Scientist: The target is a putative bacterial transcriptional regulator, possibly a single domain of it: MIDLVFGRWTTPVLWVLNHHGKLRFTEVQKLLPDCTPKVLTQRLRQLEADGLVTRTYYAEMPPRVEYESTELARTLIPVFNALADWSDQHLAEVLAARAAYQGD

The starting design is a 64-residue minibinder: SEEEKVLIQFMKKVEKLEEDGKFSEEEVILIMAMAFKAYKEADSAEELAEALKEILKAFEEANQ

Co-folded model of the target and the binder:
């Protein structure tokens, strides 16, 4: 569960698709130019495997592939909203606890 | 939109800071969640940029 949105660029990729709708690989890359093609491919594959993104192939000339967030992915929006609210209320406590822990 | 551009630039900055070891994966999740909330609530790109700056400041200060 918690690993669904972990990894560099995973949350930005999901947000871009959720906000913009269907996008081609190059359109996602244009919005996130610092995400390398290798990483972007890996994140899109991960999101597709978890049911958060749909990949659609169109047999055109040239071939077209589009990515789109799923309804399952949209159910994560309230989860992120709740996390943000919790963080607003408790961020100082979390950070203080982390500073006190010191890595043991 | 202008707010979207501000948010995307912020997400880029956060991902770079994570790559440089400045933030943990858990911190990035919190930062992103707070950024999405700020995006929804902001009435202008300037208001959003200010809110995002304060989010980063809080996490950077906690890591000093």
């Amino acid at each position: 569960m918690i690993d669904l949105v972990f990894g560099r660029w995973t949350t930005p990729v999901l947000w871009v698709l959720n906000h913009h709708g269907k996008l081609r690989f190059t359109e996602v890359q244009k919005l996130l130019p610092d995400c390398t093609p290798k990483v972007l491919t890996q994140r899109l594959r991960q999101l597709e495997a978890d049911g958060l993104v749909t990949r659609t192939y169109y047999a055109e000339m040239p071939p077209r592939v589009e990515y789109e967030s799923t309804e399952l992915a949209r159910t994560l929006i309230p989860v992120f909203n709740a996390l943000a609210d919790w963080s607003d209320q408790h961020l100082a406590e979390v950070l203080a606890a982390r500073a006190a822990y010191q890595g043991d | 939109s202008e707010e979207e551009k501000v948010l995307i630039q912020f997400m880029k900055k956060v991902e770079k800071l994570e790559e440089d070891g400045k933030f943990s994966e858990e911190e990035v999740i919190l930062i992103m969640a707070m950024a999405f909330k700020a995006y929804k609530e902001a009435d202008s790109a300037e208001e959003l940029a200010e809110a995002l700056k304060e989010i980063l400041k809080a996490f950077e200060e906690a890591n000093q």

Where do they meet?

Colleague: Everything I say about structure and binding comes from computational prediction, not measurement. The binder's first helix lies along target Arg8, Trp9, Pro12 and Trp15, reaching His20 and the loop around Asp34. Its second helix covers target Phe6, Thr11 and the helical stretch from Phe80 to Asp88, while its third touches Leu91. Each step makes substitutions in the best binder so far, the baseline.

Scientist: Do Leu7→Ala and Glu15→Ile strengthen the binder's hold on the target?

Colleague: No, predicted binding gets weaker, and both are dropped. In the first helix, Leu7 rests on target Trp15, while Glu15 contacts target Arg8, Trp9 and Pro12 and hydrogen-bonds to the Trp9 backbone. Alanine offers less surface, and isoleucine's side chain cannot make that bond. Either could matter, but the variant has no reliable placement to inspect.

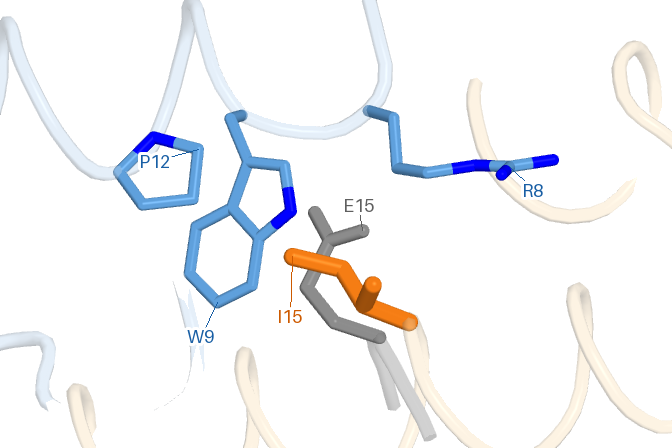
Glu15→Ile, with the old side chain in gray, the new one in orange, and target Arg8, Trp9 and Pro12 in blue. The close-ups each come from a single predicted structure, whose polar contacts are dashed; the text goes by what most predictions agree on, which may be fewer bonds.

Scientist: Do Leu7→Phe and Glu25→Ala give better affinity than the baseline has?

Colleague: No, poorer predicted affinity, so the baseline stays. Phenylalanine puts a larger group where Leu7 meets target Trp15, and Glu25, in the second helix, only grazes target Phe6 and Gly7. The new complex is too uncertain to reveal the cause.

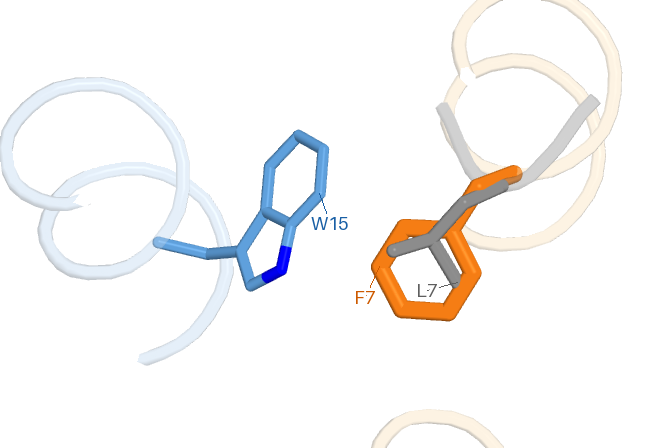
Leu7→Phe beside target Trp15.

Scientist: Is Met32→His likely to strengthen binding?

Colleague: Yes, that is the prediction, and His32 joins the baseline. Both side chains sit in the second helix against target Thr11 and Pro12. A compact, polar ring may suit that partly polar patch, though the unchanged partners leave the gain unexplained.

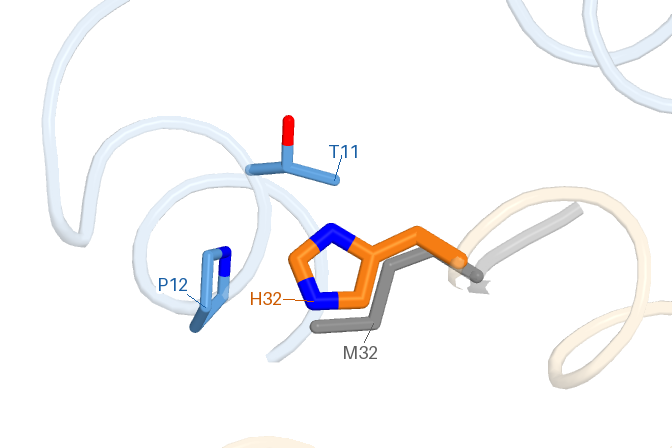
Met32→His beside target Thr11 and Pro12.

Scientist: Is Lys12→Leu with Glu19→Arg a gain, a loss or neutral for binding?

Colleague: A predicted loss, and neither is kept. In this baseline, Lys12 lies against target Trp9 and Pro33, and Glu19 forms a salt bridge with target Arg8. Arginine could turn that attraction into repulsion, but with paired substitutions and no dependable bound arrangement, I can't assign blame.

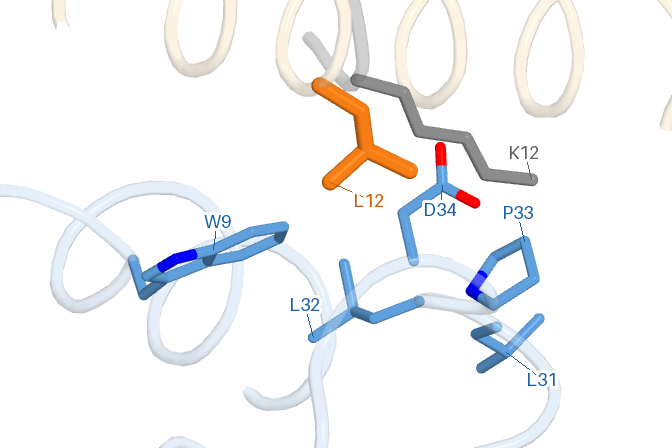
Lys12→Leu near target Trp9, Pro33 and Asp34.

Scientist: Do Glu4→His and Glu18→Gln tighten the binder's hold?

Colleague: No, modelled binding gets far weaker, so both are discarded. Glu4, early in the first helix, touches target Trp15, His19 and His20 and hydrogen-bonds to His20, whereas Glu18 just brushes target Arg8. That makes losing Glu4 the likelier cause, although it isn't isolated and the variant cannot be placed with confidence.

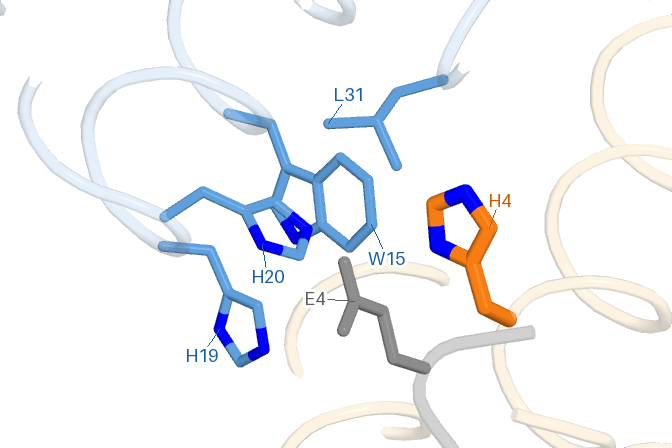
Glu4→His near target Trp15, His19 and His20.

Scientist: Does Ile8→Leu improve on the baseline's affinity?

Colleague: Yes, computed affinity is better, and Leu8 is carried forward. Either isomer reaches from the first helix to target Leu31, while binder Glu4 loses touch with target His19. Leucine generally favors helices more than isoleucine does, but the contacts give no clear reason.

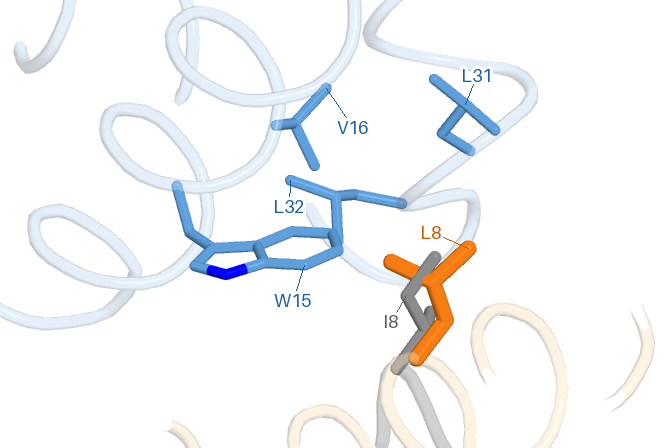
Ile8→Leu among target Trp15, Val16, Leu31 and Leu32.

Scientist: Is Lys12→Gln likely to strengthen binding?

Colleague: Yes, by a large predicted margin, and Gln12 enters the baseline. Just before the change, Lys12 forms a salt bridge with target Asp34. Glutamine gives that up, settles against target Trp9, Leu32 and Asp34, and hydrogen-bonds to the Asp34 backbone. A neutral amide fitted against this loop seems worth more than a charge pair. Binder Lys37 also gains packing against target Asp88, though Glu25 now lies near the similarly charged target Asp3.

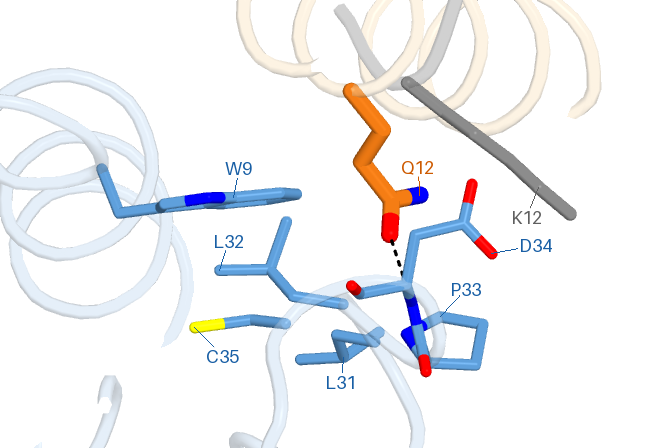
Lys12→Gln with target Trp9, Leu32 and Asp34.

Scientist: How would you label Gln12→Tyr: gain, loss or neutral?

Colleague: A large predicted loss, so Gln12 stays. Tyrosine still touches target Trp9 and Asp34, but the Leu32 contact and the backbone hydrogen bond disappear. Its bulky ring presumably cannot put a polar group where the amide sits.

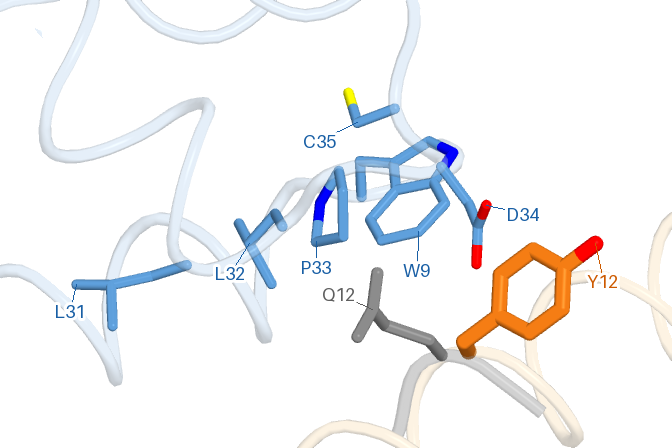
Gln12→Tyr with target Trp9, Leu32 and Asp34.

Scientist: Does Leu30→Thr strengthen the hold on the target?

Colleague: No, predicted binding stays roughly where it is, and Leu30 remains. Leucine, in the second helix, leans on target Leu83, while the smaller threonine only skims Leu83 and Ser87. That hydrophobic contact may contribute little, or its loss may be offset as binder Glu25 moves away from target Asp3.

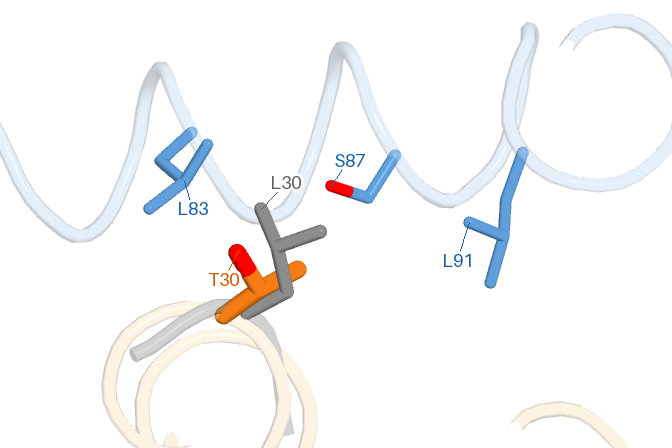
Leu30→Thr near target Leu83, Ser87 and Leu91.

Scientist: Does Phe36→Asp give better affinity than the baseline?

Colleague: No, about equal computed affinity, so it isn't adopted. Phe36, in the second helix, fits against target Thr11, Trp15 and Phe80. Aspartate keeps the Phe80 contact and hydrogen-bonds to Trp15. Tryptophan offers a ring NH as well as a hydrophobic face, so a polar bond may compensate for lost packing.

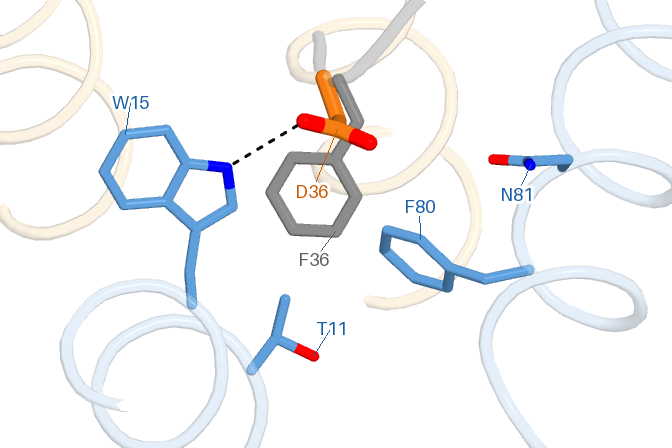
Phe36→Asp among target Thr11, Trp15 and Phe80.

Scientist: Are Leu7→Phe and Glu18→Leu likely to strengthen binding?

Colleague: No, they are expected to weaken it, and both are dropped. Position 7 still meets target Trp15 and position 18 target Arg8, but binder Met11 loses its contact with Trp15. Phenylalanine may disturb the packing there, and leucine removes a negative charge near Arg8. Both variants carrying Phe7 fare worse, though neither tests it alone.

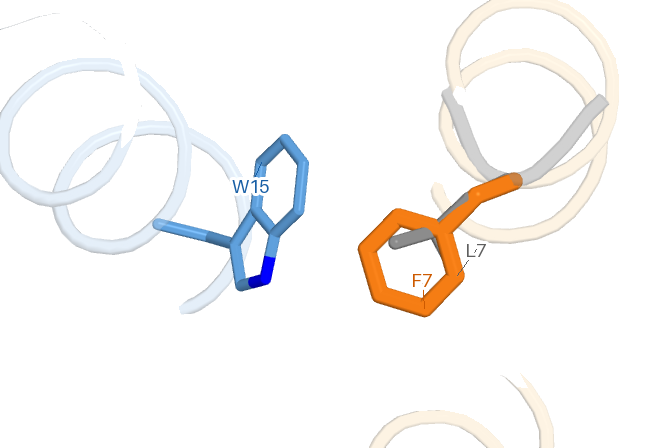
Leu7→Phe next to target Trp15.

Scientist: Gain, loss or neutral for the reversal, Leu8→Ile?

Colleague: Neutral in the prediction, so Leu8 stays. Both residues now contact target Trp15 and Leu31, while binder Glu4 shifts its packing from target His20 to His19. Leucine's earlier advantage doesn't reappear, so it may depend on the surrounding sequence.

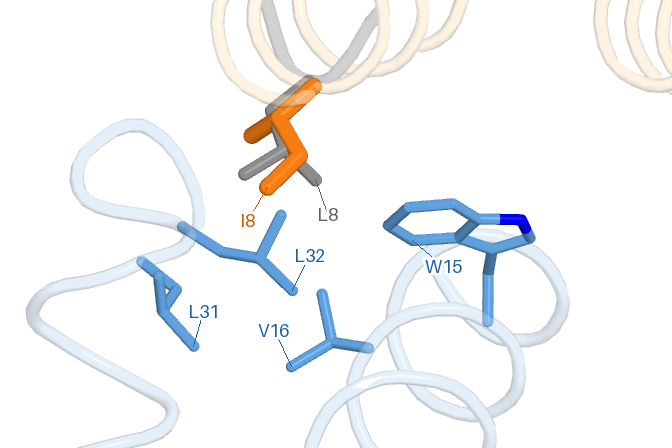
Leu8→Ile among target Trp15, Val16, Leu31 and Leu32.

Scientist: Does Ile29→Val make the binder hold on more firmly?

Colleague: No, modelled binding hardly moves, and Ile29 is retained. Isoleucine, in the second helix, touches target Phe6. Valine adds target Val5 and Phe80, while binder Ala33 loses target Leu83. The hydrophobic packing seems to rearrange without net benefit.

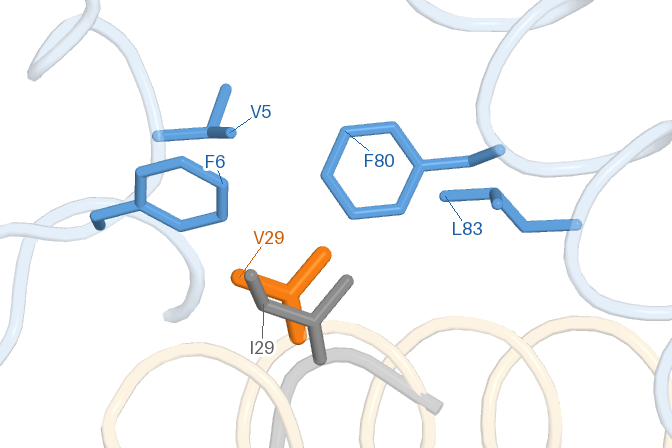
Ile29→Val among target Val5, Phe6, Phe80 and Leu83.

Scientist: Does Glu25→Phe raise affinity above the baseline's?

Colleague: No, predicted affinity is about equal, so Glu25 stays. Phenylalanine removes the negative charge near target Asp3 and lies against Ile2, Asp3 and Phe6. That looks favorable, but contacts with a possibly mobile chain end may be worth little.

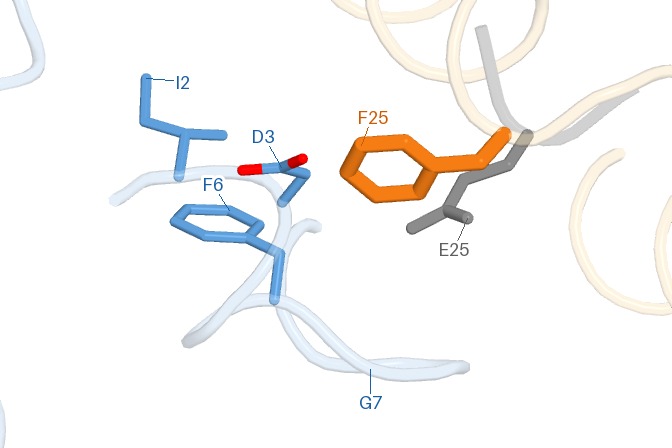
Glu25→Phe near target Ile2, Asp3 and Phe6.

Scientist: Are Glu2→Met and Phe36→Met likely to strengthen binding?

Colleague: Yes, the prediction improves, and both are carried forward. Position 2 makes no consistent target contact before or after, and Met36 keeps phenylalanine's partners, target Thr11, Trp15 and Phe80. Nearby, binder Leu8 gains target Val16 and binder Met11 shifts from Trp15 to Thr11, while Glu19 loses its salt bridge to target Arg8. Flexible methionine may let the interface settle differently, but neither substitution can take the credit alone.

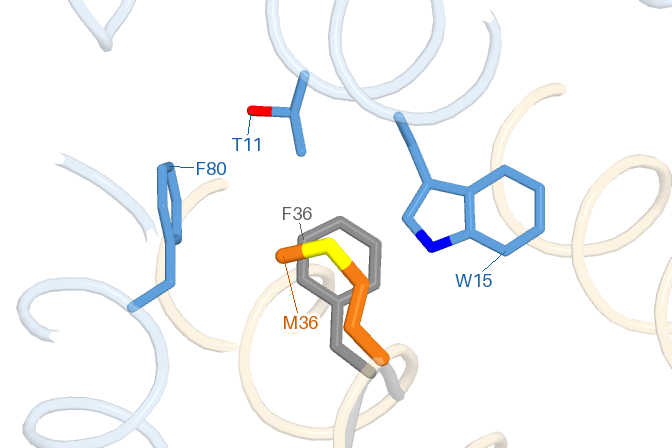
Phe36→Met among target Thr11, Trp15 and Phe80.

Scientist: Would you call Glu25→Asp a gain, a loss or neutral?

Colleague: Neutral, as computed, and the baseline is unchanged. The shorter acid no longer sits close to target Asp3 and finds no lasting partner. Again, relieving that apparent repulsion seems to matter little.

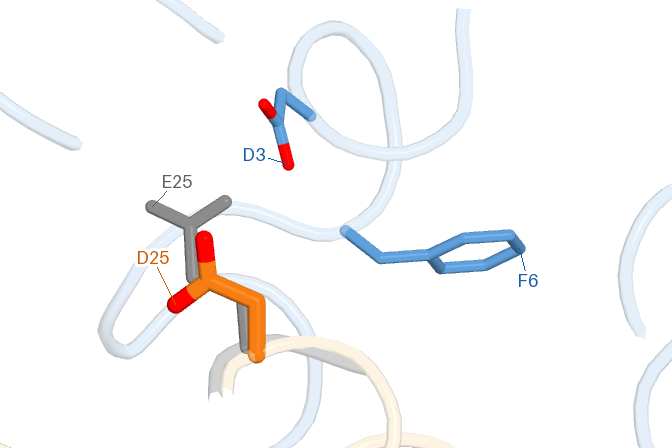
Glu25→Asp near target Asp3 and Phe6.

Scientist: Does Gln12→Leu strengthen the binder's hold?

Colleague: No, predicted binding gets far weaker, so Gln12 is kept. Leucine still meets target Trp9 and Leu32 and adds Pro33, but loses Asp34 and the backbone hydrogen bond. Since leucine is close to glutamine in size, and lysine and tyrosine also lack that bond, the amide's bond is probably what sets glutamine apart.

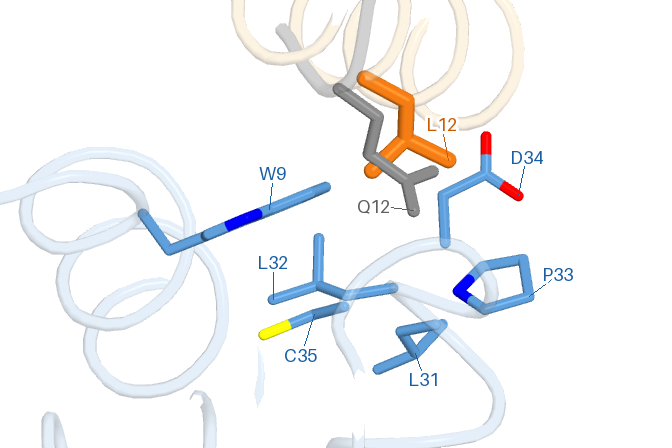
Gln12→Leu with target Trp9, Leu32, Pro33 and Asp34.

Scientist: Which design comes out best overall?

Colleague: The one carrying Glu2→Met, Ile8→Leu, Lys12→Gln, Met32→His and Phe36→Met. Its interface is confidently modelled, and it is predicted to bind far better than the start: SMEEKVLLQFMQKVEKLEEDGKFSEEEVILIHAMAMKAYKEADSAEELAEALKEILKAFEEANQ

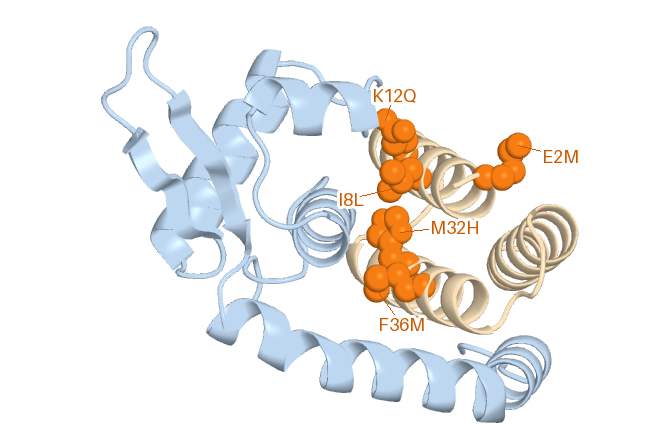
The final complex, with the target in pale blue, the binder in pale orange, and side chains that differ from the start as orange spheres.

Scientist: So what does this target want from a binder?

Colleague: Most clearly, the predictions favor glutamine at binder position 12, bonded to the backbone of target Asp34. They also favor histidine at 32 against target Thr11 and Pro12, and aliphatic residues around target Trp15: leucine at 7, and leucine or isoleucine at 8. Methionine at 36 is favored together with methionine at 2, although 36 tolerates even aspartate.

The best design also keeps hydrogen bonds from binder Glu4 to target His20 and from Glu15 to the target Trp9 backbone, with Glu19 beside target Arg8. Binder Lys37 pairs with target Asp85 and Asp88, and Lys40 bonds to target Asn81, though neither lysine is varied. The substitutions at 25, 29 and 30 make little predicted difference.

The predictions argue against leucine or tyrosine at 12. More tentatively, since the evidence comes from paired substitutions, they discourage alanine or phenylalanine at 7 and giving up the glutamates at 4, 15, 18 and 19.